Engineer: The target is a lipocalin family protein from Flavobacterium sp., and the site is mostly strand surface, with aromatic and aliphatic side chains lying among acids and amides. How does a helical minibinder cover the greasy parts while satisfying their polar neighbours?

The target sequence is MKSNLKKLFLIVTVCTTIIACSGGDDSSIVPLNQSENQLVGSWESLTTPHPNGNNNPNTYYRSFFTFRSDRTGINGFNEVISPVDQFSESNNIKWKATNTTITVTYEDNTEETGNYELLDANRLRGTFANGVVLTYTRQ

The starting binder, our first template, is MSEFEKAKEIIEAALKGEISISEARKALVEFFKKHGHTLGKNYANLLYMVDEEARKLLLEELAKIAEKLQKEEEKQ

Backbone model:
Amino acid sequence: MKSNLKKLFLIVTVCTTIIACSGGDDSSIVPLNQSENQLVGSWESLTTPHPNGNNNPNTYYRSFFTFRSDRTGINGFNEVISPVDQFSESNNIKWKATNTTITVTYEDNTEETGNYELLDANRLRGTFANGVVLTYTRQ
Amino acid sequence: MSEFEKAKEIIEAALKGEISISEARKALVEFFKKHGHTLGKNYANLLYMVDEEARKLLLEELAKIAEKLQKEEEKQ
Repeated sequence: MKSNLKKLFLIVTVCTTIIACSGGDDSSIVPLNQSENQLVGSWESLTTPHPNGNNNPNTYYRSFFTFRSDRTGINGFNEVISPVDQFSESNNIKWKATNTTITVTYEDNTEETGNYELLDANRLRGTFANGVVLTYTRQ
Repeated sequence: MSEFEKAKEIIEAALKGEISISEARKALVEFFKKHGHTLGKNYANLLYMVDEEARKLLLEELAKIAEKLQKEEEKQ
């Protein structure tokens, strides 16, 4: 019981040492160009039914990208053989784009530049550097 | 046999239809993870997203990446 009475000793630890400096952070964030603004969001391409599946629409393989306005994002893949997730994998990315290309840089500094076309506001057709074409739908 | 030669054999077997795309993907993802090559890993993961023609393109590119990694290791 005596050790419990020591726990009643209040520890008033109020450390609000917030040095609010007026003045700019020298970081300049390059604004997104018009094409980049159109790409911000989340995009997925599904193969359903799964190529090795049995026409089950809840069994699929998925490729996805998220492009954020701060030029960060994620890409990844999912495989579901209904109702079980077989695997899920993602990578943090940095990204930039022109009106015809998207460049994605991974944390290990490997990098890909692919061509793209916005078919409309919600559909992105990407051509990977090796010539593979996939169409992504905005989420 | 080196891990690079094993990766190339897996790619050739997949091109010939001697192993499943599921087996090839799993093996190649492991190989590229081990060597810290996220682009190669992502291309291996794309093997399920594509038709037969695009799958051949991916497998050929994966072989090129594995060859480049082997040459880089040999120069060290």

Analyst: Every structure and binding outcome here is computed, with nothing measured. The binder's third helix lies across the strands, flanked by contacts from its second and fourth helices. Each round compares one binder mutation with the template, the best design so far.

Engineer: Where does A54L stand relative to the template?

Analyst: Behind it in predicted binding. Ala54, on the fourth helix, only grazes the target's Val132, and leucine finds no lasting contact. The binder's Val50 reaches Val132, but its Leu58 loses that residue and its Glu61 leaves the target's Asn130. The extra bulk may unsettle this helix.

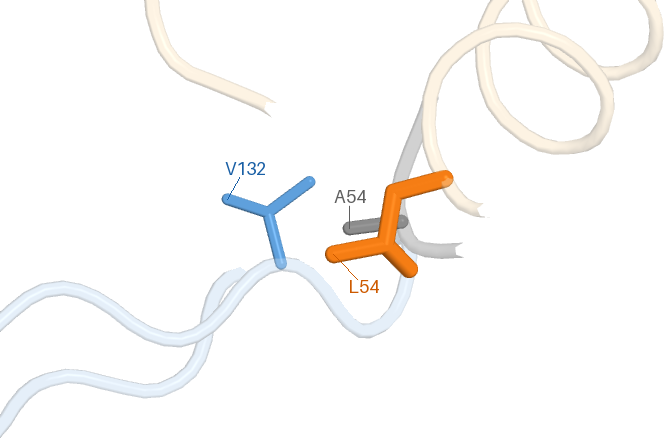
A54L beside the target's Val132, with the old side chain gray, the new one orange and target residues blue. Here and below, any dashes link polar atoms that lie close in one sampled model; only those that persist from model to model count as bonds in the text.

Engineer: Does M49I damage binding?

Analyst: It does; predicted binding suffers. Met49, on the third helix, nestles among the target's Ser45, Leu46, Tyr61, Arg62, Ser63 and Leu134. Isoleucine keeps Tyr61 and Ser63, adding Phe77 and a backbone hydrogen bond to Thr47, but loses the rest. A short, branched chain probably lacks the reach.

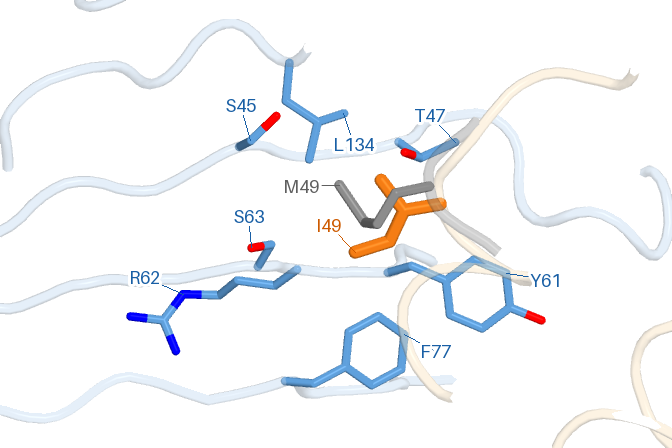
M49I among the target's Ser45, Thr47, Tyr61, Arg62, Ser63, Phe77 and Leu134.

Engineer: Is Y43E worse at binding than the template?

Analyst: Yes, far worse in the prediction. Tyr43, also on the third helix, hydrogen-bonds to the target's Glu112 and rests against it and Asn130. Glutamate merely brushes Asn130, and the binder's His37 and Leu39 lose the target's Thr110. Removing the ring while placing an acid near Glu112 plausibly costs twice.

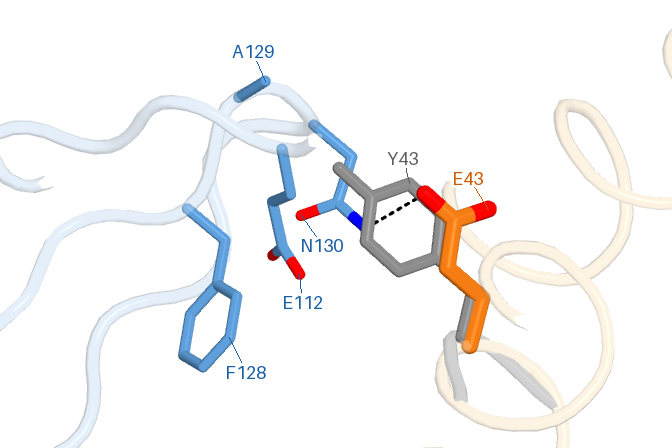
Y43E near the target's Glu112, Phe128, Ala129 and Asn130.

Engineer: True or false: Y48G binds less tightly than the template.

Analyst: True, it is predicted to bind less tightly. Tyr48, on the third helix, leans on the target's Tyr61, which glycine hardly meets. The binder shifts: its Ser22 and Arg25 gain the target's Glu79, while its His37 and Leu39 lose Thr110. A side chain here seems to steady the pose, and glycine also tends to weaken helices.

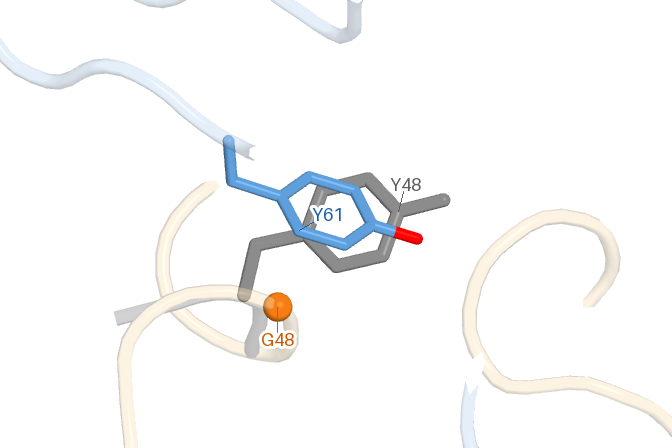
Y48G beside the target's Tyr61, with the old binder laid onto the new pose.

Engineer: Up, down or flat: how does G36W affect binding?

Analyst: Sharply down, as modelled. Gly36 sits in the loop before the third helix, just skimming the target's Asp108. The tryptophan variant has no reliable placement, so its contacts cannot explain the result. The loop may need glycine's flexibility or small size.

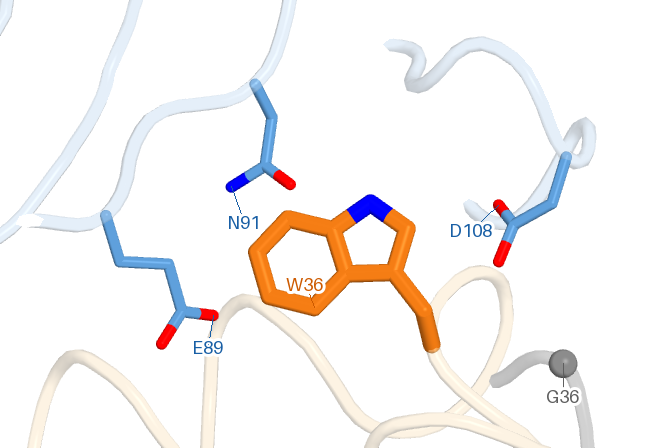
G36W overlaid on the template's pose, with the target's Glu89, Asn91 and Asp108.

Engineer: How does L58R compare with the template?

Analyst: It falls far behind in predicted binding. Leu58, on the fourth helix, makes a nonpolar contact with the target's Val132. With arginine, no trustworthy arrangement of the complex emerges. A charge may be poorly tolerated against valine.

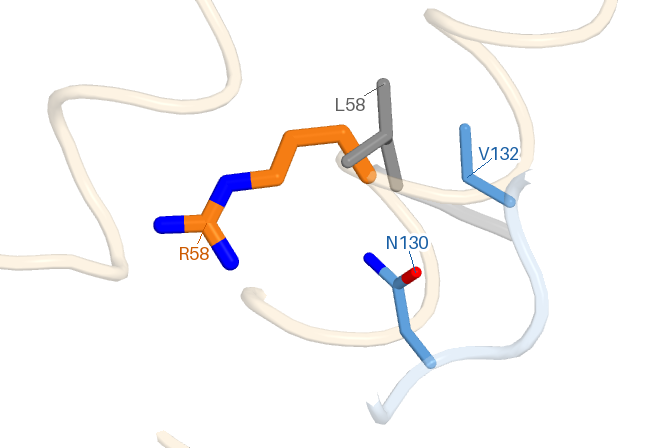
L58R overlaid on the template's pose, with the target's Asn130 and Val132.

Engineer: Does L58K harm binding?

Analyst: It does; predicted binding suffers badly. Lysine replaces the same contact with Val132, and the pose is again uncertain. Both results suggest that this spot prefers a nonpolar group to a long cation, though leucine might also support the binder's own fold.

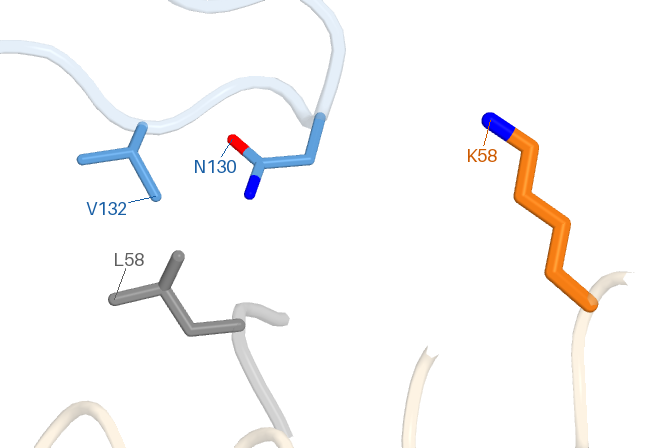
L58K overlaid on the template's pose, with the target's Asn130 and Val132.

Engineer: Is R25Y a weaker binder than the template?

Analyst: Yes, it is predicted to be weaker. Arg25, on the second helix, lies against the target's Phe87, and so does tyrosine, so that contact explains little. Elsewhere the binder's Leu39 loses its backbone hydrogen bond to the target's Thr110, and its Met49 loses Leu134. Arginine's charge may also suit the nearby target residue Glu79.

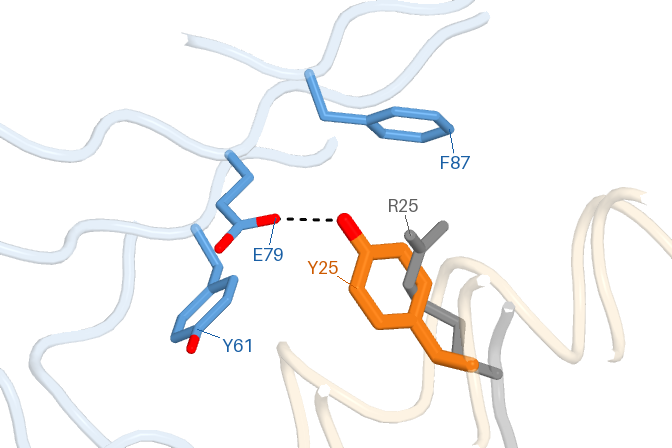
R25Y near the target's Tyr61, Glu79 and Phe87.

Engineer: True or false: L46S loosens binding.

Analyst: True, according to the prediction. The binder's Leu46, midway along the third helix, fits against the target's Phe77 and Phe128. Serine scarcely reaches Phe77, and the binder's Tyr43 and Leu58 lose the target's Glu112 and Val132, respectively. A small polar group probably leaves this aromatic patch underfilled.

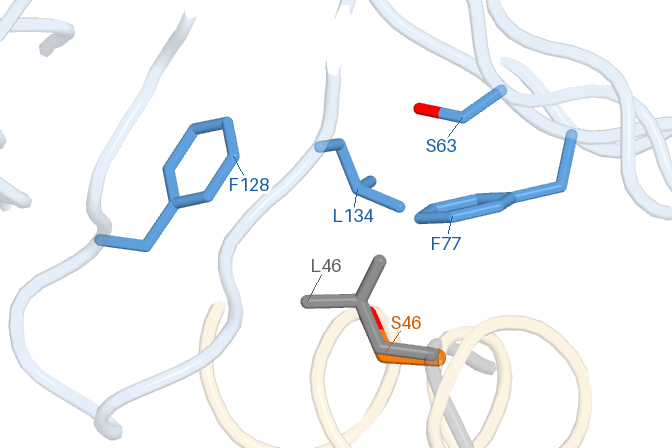
L46S among the target's Ser63, Phe77, Phe128 and Leu134.

Engineer: Does Y43F send binding up, down or neither?

Analyst: Down, in the computed comparison. Phenylalanine preserves the packing against the target's Glu112 and Asn130 but cannot hydrogen-bond to Glu112, which points to a real role for the hydroxyl. The drop is smaller than with glutamate, consistent with the ring contributing too.

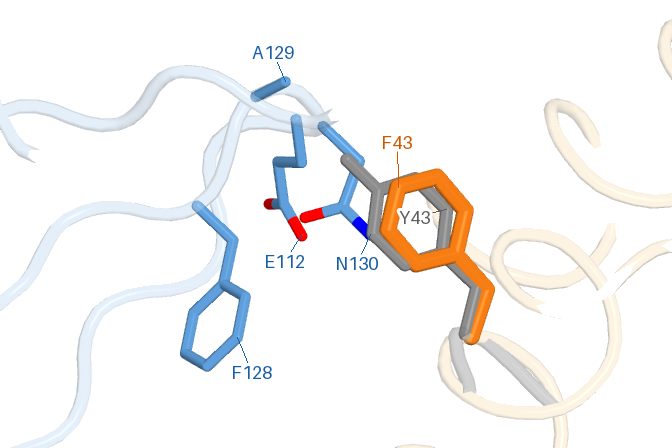
Y43F near the target's Glu112, Phe128, Ala129 and Asn130.

Engineer: Where does M49L stand?

Analyst: Behind the template in predicted binding. Leucine keeps the target's Tyr61, Arg62 and Ser63 and adds Thr47 and Phe77. Like isoleucine, though, it misses the target's Ser45, Leu46 and Leu134. Methionine's slender, unbranched shape appears to matter beyond simple greasiness.

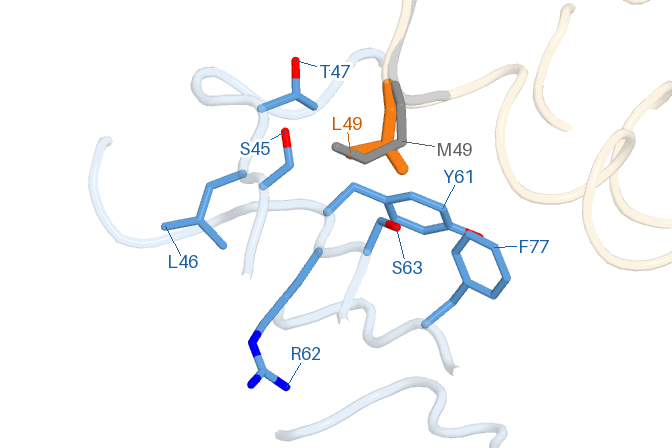
M49L among the target's Ser45, Leu46, Thr47, Tyr61, Arg62, Ser63 and Phe77.

Engineer: Does H37F impair binding?

Analyst: It does, as modelled. His37, in the loop, rests on the target's Thr110, whereas phenylalanine only skims Thr110 and Asp108. The binder's Leu39 loses its backbone bond to Thr110, and its Arg25 leaves the target's Phe87. This polar edge may favor the smaller, polar ring.

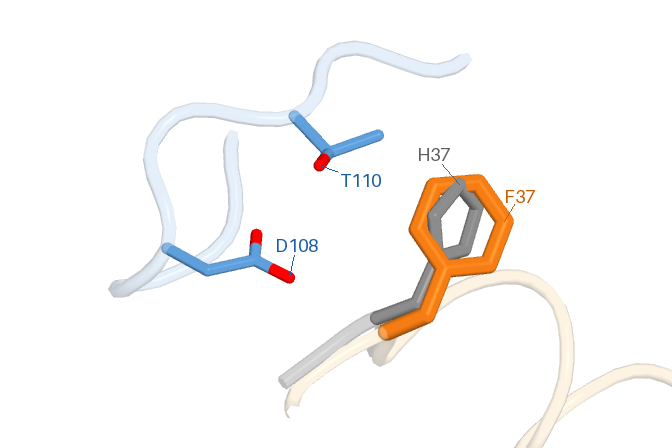
H37F beside the target's Asp108 and Thr110.

Engineer: Is Y48M worse at binding than the template?

Analyst: No, it is predicted to be better, and it becomes the template. Methionine keeps tyrosine's contact with the target's Tyr61 and also reaches Phe77. The binder's Arg25 gains a salt bridge to the target's Glu79, and its Asn42 a hydrogen bond to Asn75. The binder's Met49 picks up Phe77, while its Asn42 and Leu46 lose it. A flexible chain seems to fit these rings better than tyrosine, while supplying the bulk that glycine lacks.

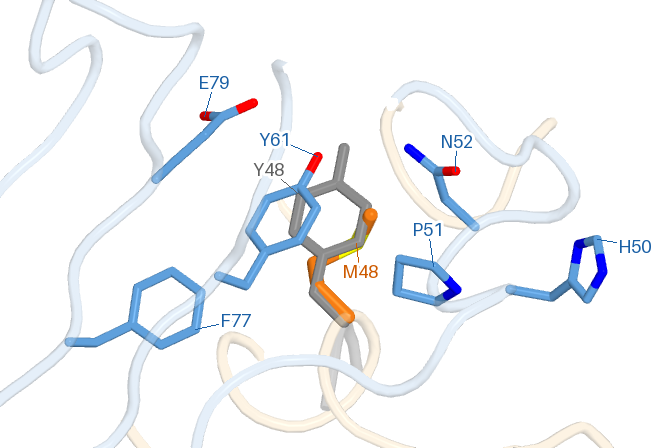
Y48M near the target's His50, Pro51, Asn52, Tyr61, Phe77 and Glu79.

Engineer: True or false: R55N binds less tightly than this template.

Analyst: False; predicted binding is roughly equal. Arg55, on the fourth helix, only brushes the target's His50 and Asn52, and asparagine makes no consistent contact. Little seems at stake here, and the template keeps arginine.

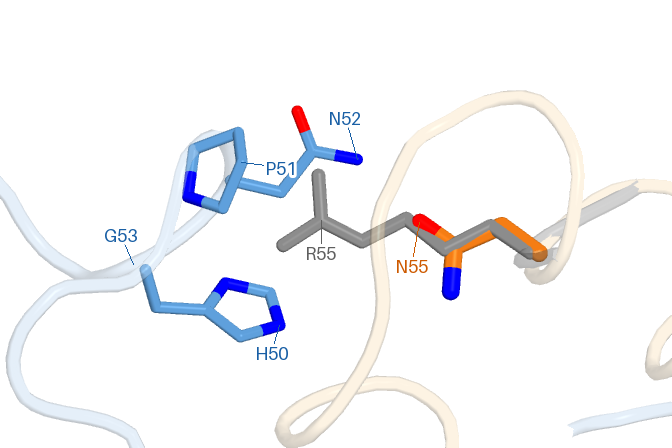
R55N near the target's His50, Pro51, Asn52 and Gly53.

Engineer: Up, down or flat for N42F?

Analyst: Up in predicted binding, so it joins Y48M in the template. Asn42, on the third helix, hydrogen-bonds to the target's Asn75, Asn91 and Tyr106. Phenylalanine gives up those bonds and settles against Phe65, Asn75 and Phe128. The binder's Arg25, Leu39 and Leu46 also gain the target's Phe77, Tyr106 and Leu134, respectively. Burying a ring among aromatics apparently outweighs the lost polar bonds.

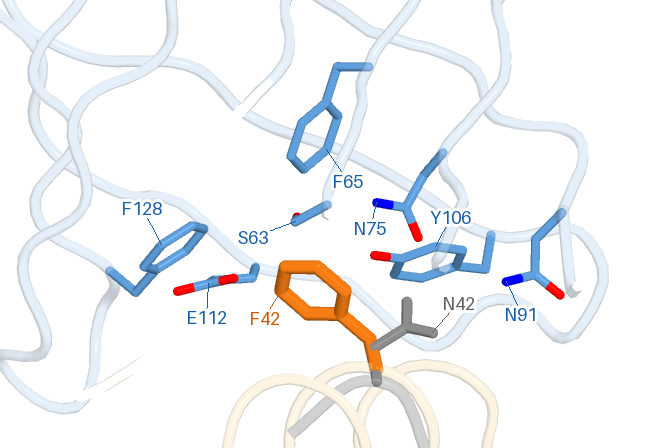
N42F among the target's Ser63, Phe65, Asn75, Asn91, Tyr106, Glu112 and Phe128.

Engineer: How does N45M stand against the updated template?

Analyst: Far behind in predicted binding. Asn45, on the third helix, touches the target's Phe77 and hydrogen-bonds to Glu89. Methionine lies against Phe77, Phe87 and Glu89 but loses the bond, while the binder's Arg25 loses Phe77 and its Met49 loses Leu134. Covering an acid without offering it a polar partner is a likely cost.

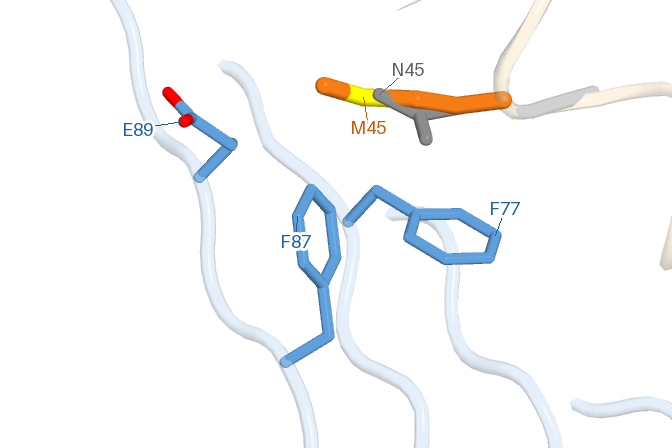
N45M beside the target's Phe77, Phe87 and Glu89.

Engineer: Which design is best overall?

Analyst: The one carrying Y48M and N42F, with a confidently modelled interface and better predicted binding than the start.

Its sequence is MSEFEKAKEIIEAALKGEISISEARKALVEFFKKHGHTLGKFYANLLMMVDEEARKLLLEELAKIAEKLQKEEEKQ

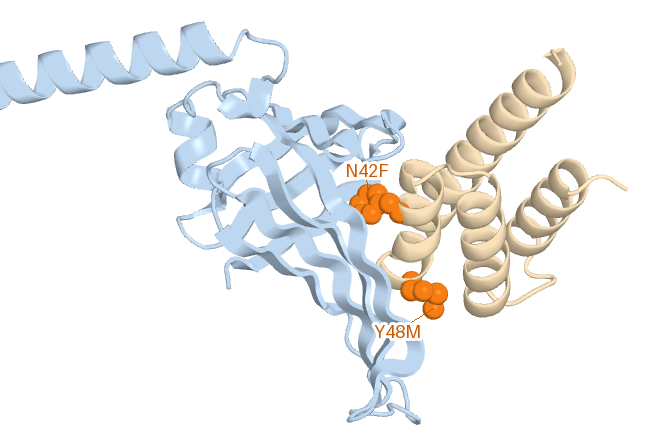
The final complex, with the target pale blue, the binder pale orange and the side chains changed by N42F and Y48M as orange spheres.

Engineer: What does this target want from a binder?

Analyst: The predictions favor a nonpolar centre on the third helix: Phe42 against the target's Phe65 and Phe128, Leu46 against Phe128 and Leu134, Met48 against Tyr61 and Phe77, and an unbranched Met49 reaching Ser45 and Leu134. Leu58 extends that surface to the target's Val132.

Around it, they favor polar partners for the target's acids: Tyr43 for Glu112, Asn45 for Glu89 and Arg25 for Glu79. The binder's Thr38 and Lys41, never varied, also bond to the target's Asp108 and Glu89, respectively. Gly36 and His37 are best kept in the loop.

They disfavor an acid at binder position 43, positive charge at 58, extra bulk at 36 or 54, branching at 49 and very small residues at 46 or 48. Trading hydrogen bonds for nonpolar contact looks favorable in the aromatic pocket at 42, but costly at 45, beside the target's Glu89.